The target is fatty acyl-CoA reductase.

Target sequence: MSVLPRVLDVVADRTVVPGYTKLGFLLRKRFWAPLPPDALRGKRVLITGANSGLGKAAATAMARLGGTVHLVVRDAERGERAKSGIQAEVPGAAIRVDLCDVSDLDDVRRFAATVTDVDVLVHNAGTLPPERTETAQGNEVTLATHVLGPHLLTELLTPALREGEPGRVIFVSSGGMYSQPLRIDDPQYLDGEYNGTKAYARTKRMQVVLALLWGRRLECDGITVHSTHPGWAATPGVTDSLPGFAKLMGPLLRDAEQGADTVVWLAAAEEGGRPETTGQFWHDRAPRPAHYLRRTRETAAQREALWQFCEERTGR

Starting minibinder sequence: SEEFMAALEELLRVLNWDDPDDVYAFPDFLQILAFAQGMSSGTEEELEAEFVSLMGEFIEYIQERHAQ

Co-folded model of the target and the binder:
């Protein structure tokens, strides 16, 4: 019998839990400044994993703001269906479909070589396999998809991002990252019994740390780097990784558009381009602490070890 | 269990709902609990013990922040 439903039951009886729900989103939204309707006019946006879920919702919203949006996907047919769906909803939307499997570092190199300009790079592609799987380069697949591919892609696209006004990089993480320390001692998840939810959470923590490190590295270029999480959104990530939670909270979960709000805001709002915002972790358009548990805190040496590991595994 | 319920009651008692930082922290903590359950392969009793441990650390975070 699941313990979490009992906690939620007590909480519901003793408090109001609106903050992460769609009700909390709707109440907070009333106090936010609206984005200008052409905020992304003339801007080129690349969103990985954009054929469904949160990525597709972000792409739709950014196209509505005037952006030229590249859906960077593994499957051409799914990409073209997503493009058609977006264009039906947003007539005249400038949508492109690009093929890239971000878990395959050779494919990342191939794709990056075709990119001549980019203003906003959104690392949204995600996976949560039931069993440990390695890529052709020998990397555990969640590490490759969430960490190594995005790291290499960011590195290779830095020259193009410098030409932006200014360039922005956004890592789509997860509230699950709060549960895990930086496991640089076992980045490939070789020790112990593999658990896909744990692998997902570990690598989502690494994304938050990488956003901090890239933010520092690219500060002199005027490029900002952010990480964010979607809250309690009804997306495949939540429904697949936490089926009991999704079933229990179903009517109160945010939809993909609500979950994508902060990604779109970081991409389009002036705040997302300001140097003082770089390297931070965001939810509901505000910076959030990266740790609620002492057990998850990392040292500066551990952060450097993550950077060196990413450089080594991506051939830098 | 009594220990589990006592930890949960203490957590709800130390939160200050007028403090926006507490209001944002609590849903984040609930997601920690959700992931802990999703990772669990043990008994219900083992999961309850893990929840008690997590609640204790979160209570420390809240109390430290309030003392600033």
């Amino acid at each position: 019998m699941s313990v979490l439903p009992r906690v939620l039951d007590v909480v519901a009886d003793r408090t109001v839990v609106p903050g992460y729900t769609k009700l909390g989103f709707l109440l907070r939204k009333r106090f936010w400044a609206p984005l200008p309707p052409d905020a992304l006019r003339g801007k080129r946006v690349l969103i990985t994993g954009a054929n469904s879920g949160l990525g597709k919702a972000a792409a739709t919203a950014m196209a509505r703001l005037g952006g030229t949006v590249h859906l960077v996907v593994r499957d051409a047919e799914r990409g073209e269906r997503a493009k058609s769906g977006i264009q039906a909803e947003v007539p005249g939307a400038a949508i492109r479909v690009d093929l890239c499997d971000v878990s395959d570092l050779d494919d990342v190199r191939r794709f990056a070589a075709t990119v001549t300009d980019v203003d906003v790079l959104v690392h949204n592609a995600g996976t949560l396999p039931p069993e440990r799987t390695e890529t052709a380069q020998g990397n555990e697949v969640t590490l490759a998809t969430h960490v190594l591919g995005p790291h290499l892609l960011t590195e290779l696209l830095t020259p193009a991002l410098r030409e932006g006004e200014p360039g922005r990089v956004i890592f789509v993480s997860s509230g699950g990252m709060y549960s895990q320390p930086l496991r640089i001692d076992d980045p490939q998840y070789l020790d112990g019994e593999y658990n896909g939810t744990k692998a997902y959470a570990r690598t989502k923590r690494m994304q938050v740390v990488l956003a901090l490190l890239w933010g520092r590295r690219l500060e002199c270029d005027g490029i900002t780097v952010h990480s964010t999480h979607p809250g309690w959104a009804a997306t495949p990530g939540v429904t697949d990784s936490l089926p009991g939670f999704a079933k229990l909270m179903g009517p109160l979960l945010r939809d993909a558009e609500q979950g994508a709000d902060t990604v779109v805001w970081l991409a389009a709002a002036e705040e997302g381009g300001r140097p003082e915002t770089t390297g931070q972790f965001w939810h509901d358009r505000a910076p959030r602490p990266a740790h609620y548990l002492r057990r998850t805190r990392e040292t500066a040496a551990q952060r450097e070890a993550l950077w060196q590991f990413c450089e080594e595994r991506t051939g830098r | 269990s009594e220990e589990f319920m006592a930890a949960l009651e203490e957590l709800l008692r130390v939160l200050n709902w007028d403090d926006p930082d507490d209001v944002y922290a609590f849903p984040d903590f609930l997601q920690i609990l959700a992931f802990a359950q999703g990772m669990s392969s043990g008994t219900e009793e083992e999961l309850e013990a893990e929840f008690v441990s997590l609640m204790g650390e979160f209570i420390e975070y809240i109390q430290e922040r309030h003392a600033q």

All structures and effects described here are computed predictions, and none comes from a measurement.

## Mutant 1: L12F

Leu12, in the binder's first helix, rests against the target's Arg14. With phenylalanine in its place, predicted binding is about the same, so the starting design stays. The ring reaches the target's Val10 and Val11 as well as Arg14, but binder Leu8 loses contact with target Val7, and binder Tyr24 loses its hydrogen bond to target Arg288. The gains and losses may simply cancel.

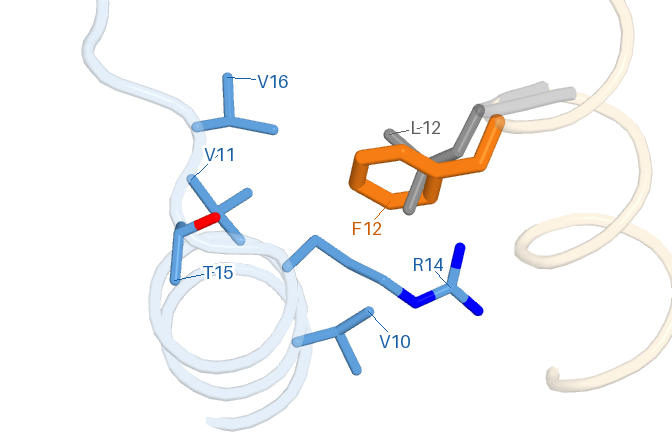
L12F near target Val10, Val11 and Arg14, with the old side chain in gray, the new one in orange and target residues in blue. The close-ups each come from a single predicted structure, whose polar contacts are dashed; the text goes by what most predictions agree on, which may be fewer bonds.

## Mutant 2: F26L

In the binder's second helix, Phe26 sits against the target's Val11. Leucine here makes predicted binding weaker, and the substitution is dropped. The new side chain only grazes target Val11 and Thr15. Leucine is still hydrophobic, so what it lacks is probably the reach and broad face of the ring.

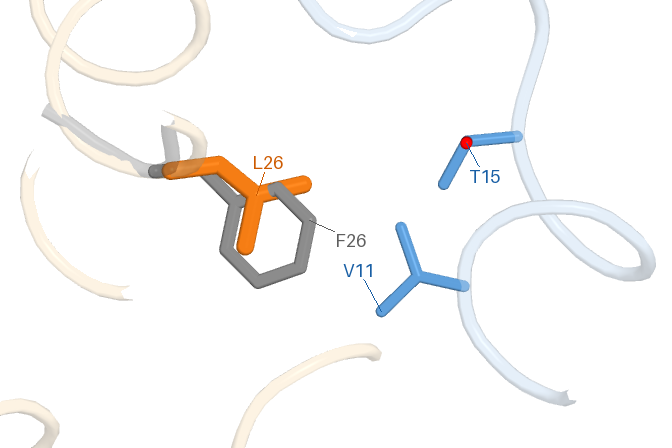
F26L beside the target's Val11 and Thr15.

## Mutant 3: E44H

This substitution puts histidine in the binder's third helix, where Glu44 forms a salt bridge with target Arg6. Predicted binding hardly moves, and Glu44 stays. Histidine gives up the salt bridge and leans on target Val3 instead. Either the charge pair is worth little, or the new packing makes up for it.

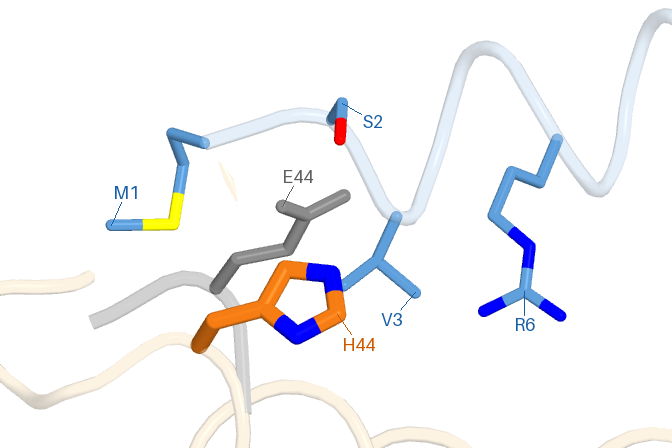
E44H with the target's Met1, Ser2, Val3 and Arg6.

## Mutant 4: V23M

Val23, in the binder's second helix, makes only glancing contact with target Arg28. Changing it to methionine leaves predicted binding essentially unchanged, and the mutant is set aside. Methionine brushes the same arginine just as lightly, so its extra length seems to find nothing to hold.

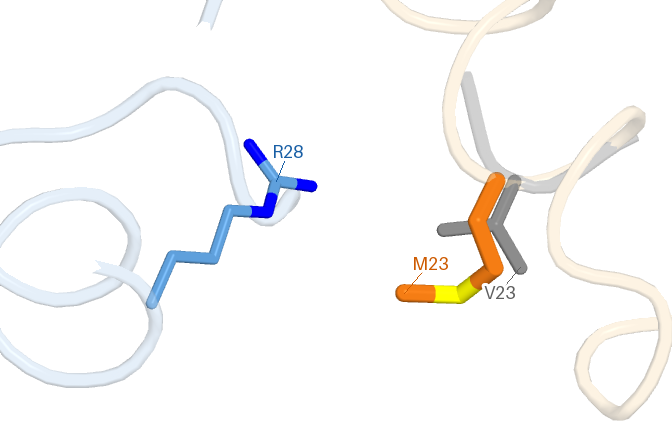
V23M next to the target's Arg28.

## Mutant 5: D28I

Asp28, in the binder's second helix, lies against the target's Tyr20, Tyr178 and Tyr292, and hydrogen bonds to these and to His229. With isoleucine there, predicted binding is far weaker, so the aspartate stays. Isoleucine still touches the tyrosines, but the hydrogen bonds are gone, and binder Ile32 loses contact with target Tyr292. A site lined with aromatic rings can look hydrophobic, yet this one apparently needs a partner for its hydroxyls and histidine.

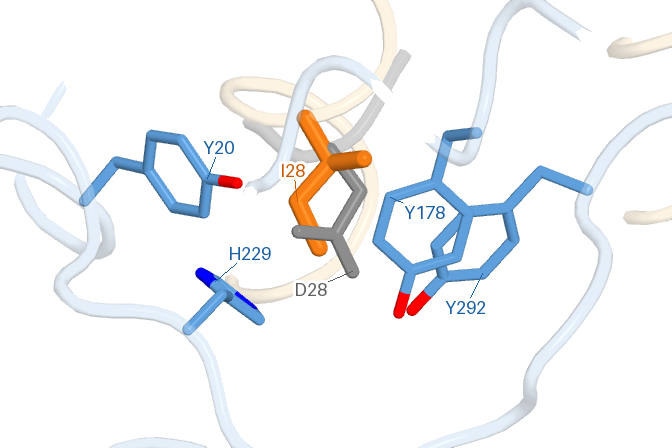
D28I among the target's Tyr20, Tyr178, His229 and Tyr292.

## Mutant 6: W17N

Trp17, in the loop after the binder's first helix, contacts target Thr15 and here becomes asparagine. Predicted binding is much weaker, and the substitution is discarded. The binder can no longer be placed reliably on the target, so there are no new contacts to interpret. A small amide presumably cannot replace the indole's packing surface, which may also support the binder's own loop.

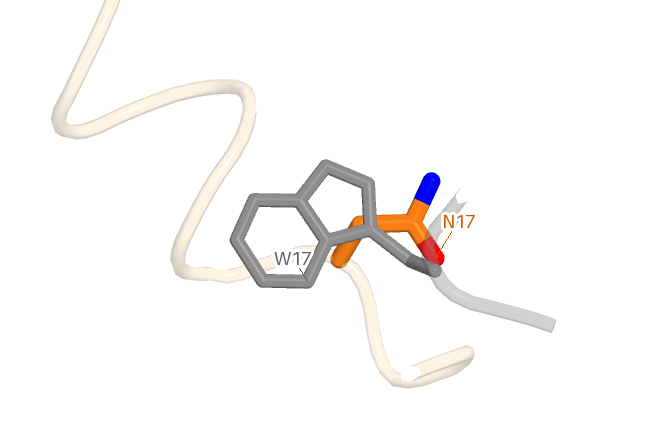
W17N, with the old binder laid onto the new pose and no target residue close enough to draw.

## Mutant 7: W17R

Arginine, long and positively charged, now replaces the same binder tryptophan that lies on target Thr15. Again predicted binding is far weaker than for the starting design, and Trp17 is retained. This mutant's position on the target is also uncertain. Taken with the asparagine result, it suggests that length is no substitute for a large, mostly nonpolar ring.

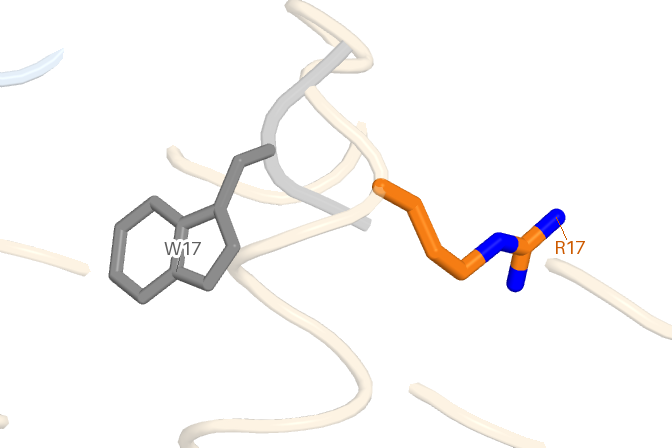
W17R, with the old binder superposed on the new pose and no target residue near enough to show.

## Mutant 8: E57Q

Glu57, in the binder's third helix, lies along target Arg295, forms a salt bridge with it, and hydrogen bonds to the backbone of target Arg294 and Arg295. Glutamine gives much weaker predicted binding and is not kept. No dependable binding arrangement emerges, so the reason must be inferred from chemistry. Glutamine has nearly the same shape, but it removes the charge and turns an acceptor oxygen into a donor group, which would suit neither the arginine nor backbone NH groups.

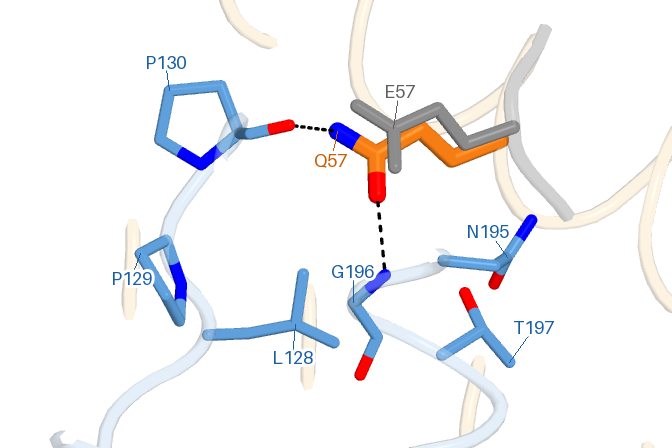
E57Q, with the old binder laid onto the new pose and target Leu128, Pro129, Pro130, Asn195, Gly196 and Thr197 drawn.

## Mutant 9: Q31M

Gln31, in the binder's second helix, rests on target Gly175. Methionine makes predicted binding stronger, and this mutant becomes the best design so far. Met31 keeps the Gly175 contact and adds the target's Trp232 and Phe245, while binder Pro27 also comes against Trp232. A flexible nonpolar side chain probably suits these aromatic faces better than an amide, which is costly to strip of water.

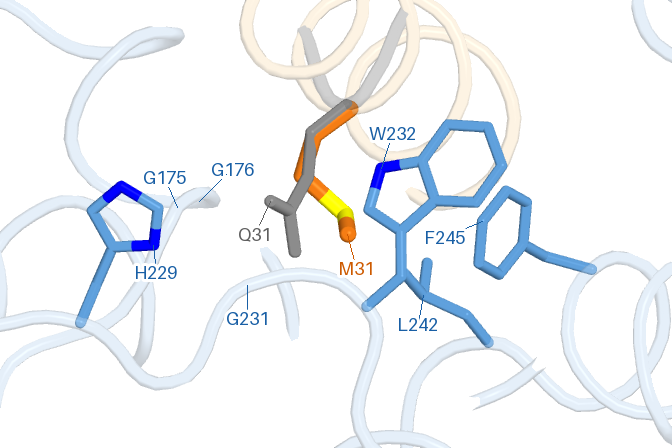
Q31M with target residues including Gly175, Trp232 and Phe245.

## Mutant 10: M39Q

On the Q31M background, glutamine replaces binder Met39, a second-helix residue touching the target's Gln180, Thr197 and Lys198. There is no clear change in predicted binding, so Met39 stays. Gln39 still contacts Thr197 and Lys198 and hydrogen bonds to target Ser179 and Gln180, while the backbones of binder Gly38 and Gln39 bond to target Asn195. These new hydrogen bonds may do little more than replace bonds to water.

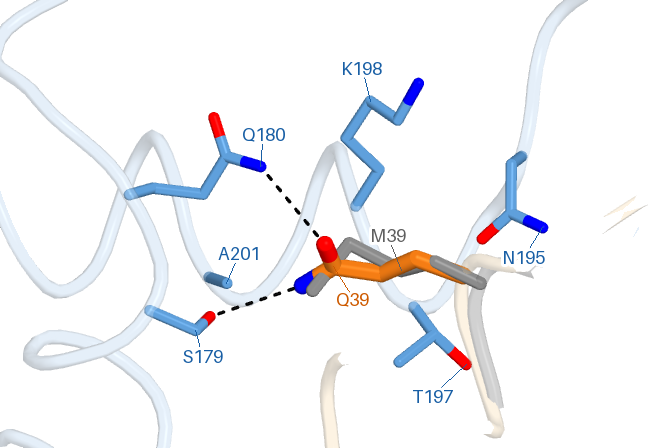
M39Q among the target's Ser179, Gln180, Asn195, Thr197 and Lys198.

## Mutant 11: Y61N

Tyr61, in the binder's third helix, lies against target Tyr292. Shrinking it to asparagine leaves predicted binding level with the best design so far, and the substitution is not carried forward. Asn61 still reaches Tyr292, and binder Glu60 picks up a salt bridge with target Arg294. The ring appears dispensable, although that bridge could be masking a loss.

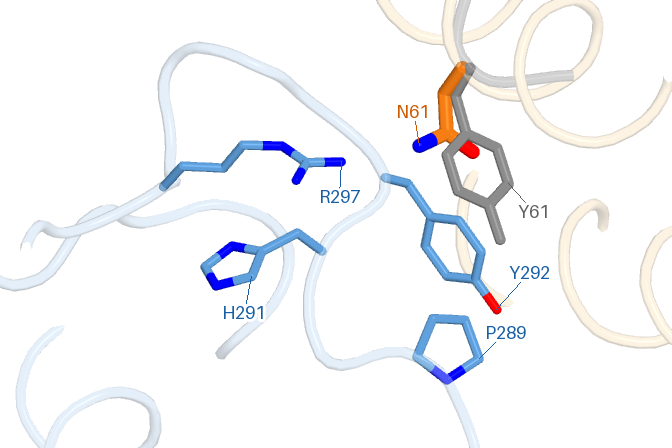
Y61N near the target's Pro289, His291, Tyr292 and Arg297.

## Mutant 12: F26L

In the design carrying Q31M, binder Phe26 touches target Tyr20 as well as Val11. Predicted binding is weaker when it becomes leucine, so phenylalanine is kept. Leu26 loses Tyr20 and only skims Val11. The bridge from binder Glu60 to target Arg294 appears here too, but does not rescue the mutant. The same result on both backgrounds supports the idea that leucine is too small for this space.

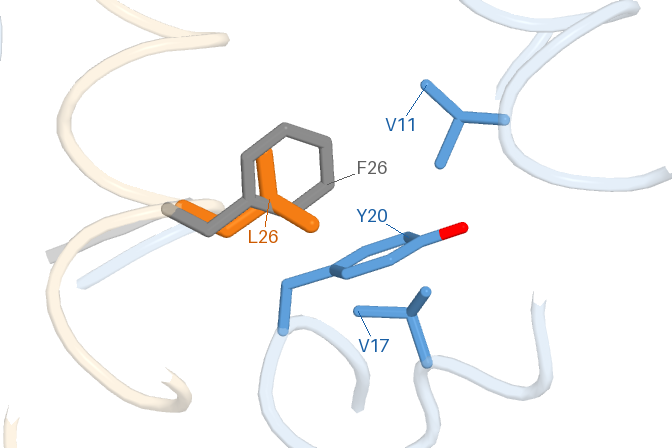
F26L with the target's Val11, Val17 and Tyr20.

## Mutant 13: E48A

Glu48, in the binder's third helix, contacts target Val3 and forms a salt bridge with target Arg6. Trimming it to alanine makes little difference to predicted binding, and Glu48 remains. Alanine loses the bridge and scarcely reaches Val3, and binder Tyr24 parts from target His283. As with E44H, an individual charge pair with Arg6 seems to add little, perhaps because water screens it.

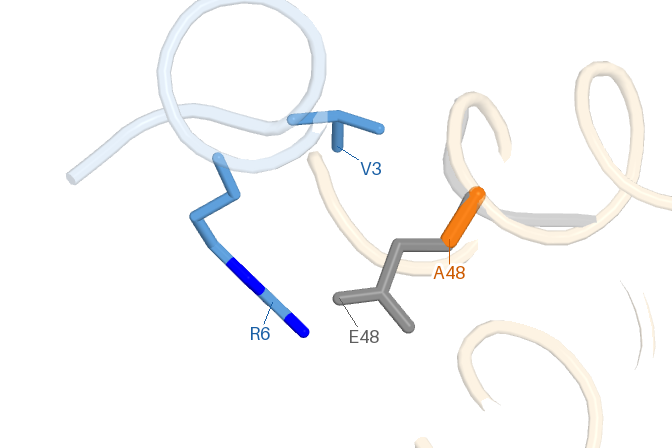
E48A beside the target's Val3 and Arg6.

## Mutant 14: P20E

Pro20, near the start of the binder's second helix, has no consistent contact with the target. With glutamate there, predicted binding is stronger, and P20E+Q31M becomes the best design so far. Glu20 has no consistent contact either. Binder Glu60 gains its bridge to target Arg294, but that also appeared in mutants that did not improve, so the contacts do not explain the result. A favorable interaction with the helix dipole or longer-range electrostatics is possible.

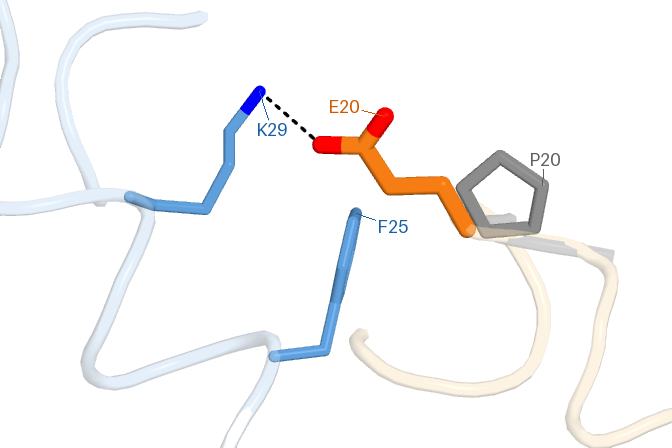
P20E with the target's Phe25 and Lys29.

## Mutant 15: L30V

Leu30, in the binder's second helix, touches the target's Leu8 and Trp232. Valine gives much the same predicted binding and is not adopted. The shorter side chain keeps Trp232 and lets go of target Leu8, which suggests that the latter contact contributes little in this design.

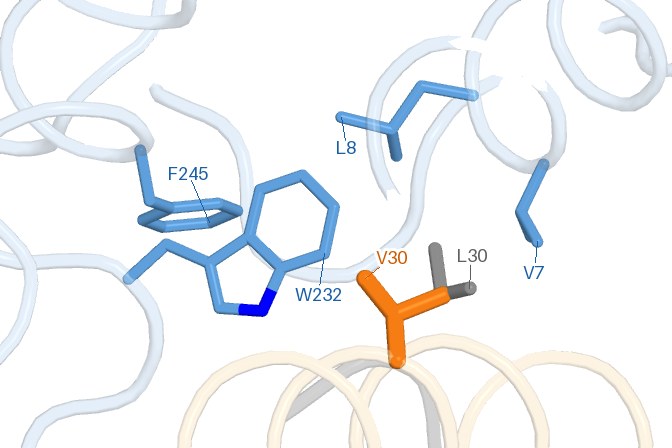
L30V among the target's Val7, Leu8, Trp232 and Phe245.

## Mutant 16: G38M

Gly38, in the binder's second helix, sits at the edge of contact with target Asn195, Thr197 and Leu242. Predicted binding becomes stronger with methionine, and the substitution is kept. Met38 settles against the target's Thr197, Ser241 and Leu242. Elsewhere, binder Val23 meets target Leu23 and binder Leu33 meets target Leu4, while binder Pro27 and Leu30 stop packing against target Trp232 and binder Met31 leaves target Phe245. Filling vacant space probably outweighs those losses, and replacing glycine may also steady the helix.

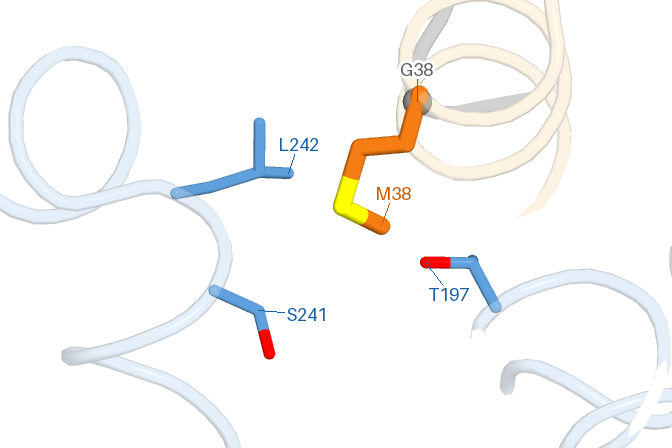
G38M with the target's Thr197, Ser241 and Leu242.

## What the target wants from a binder

The best design overall is P20E+Q31M+G38M. Its predicted binding is far stronger than that of the starting design, and its interface is modelled with confidence.

Final sequence: SEEFMAALEELLRVLNWDDEDDVYAFPDFLMILAFAQMMSSGTEEELEAEFVSLMGEFIEYIQERHAQ

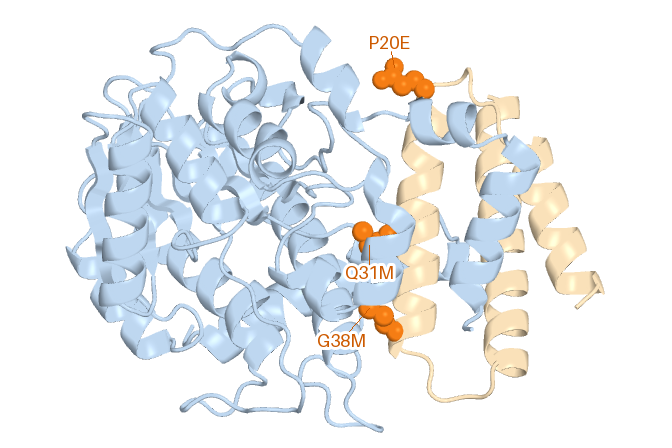
The whole final complex, with the target in pale blue, the binder in pale orange and the side chains of P20E+Q31M+G38M as orange spheres.

The predictions favor keeping carboxylates at binder positions 28 and 57. Asp28 sits against target Tyr178 and Tyr292, still hydrogen bonded to the latter in the final model, and Glu57 engages target Arg295 and the neighboring backbone. They also favor large aromatic residues at binder positions 17 and 26, with tryptophan against target Thr15 and Leu23, and phenylalanine against target Val11.

Flexible nonpolar side chains, methionine in both cases, are favored at binder position 31, facing target Gly175 and Trp232, and at position 38, facing target Thr197, Ser241 and Leu242. Glutamate is preferred to proline at binder position 20, despite having no steady partner.

The changes to avoid, by these predictions, are making binder position 28 hydrophobic, neutralizing position 57, and removing the ring at 17 or 26. Binder positions 12, 23, 30, 39, 44, 48 and 61 each tolerate the substitution tried without benefiting, so a contact gained or lost in a model does not by itself mean stronger or weaker predicted binding.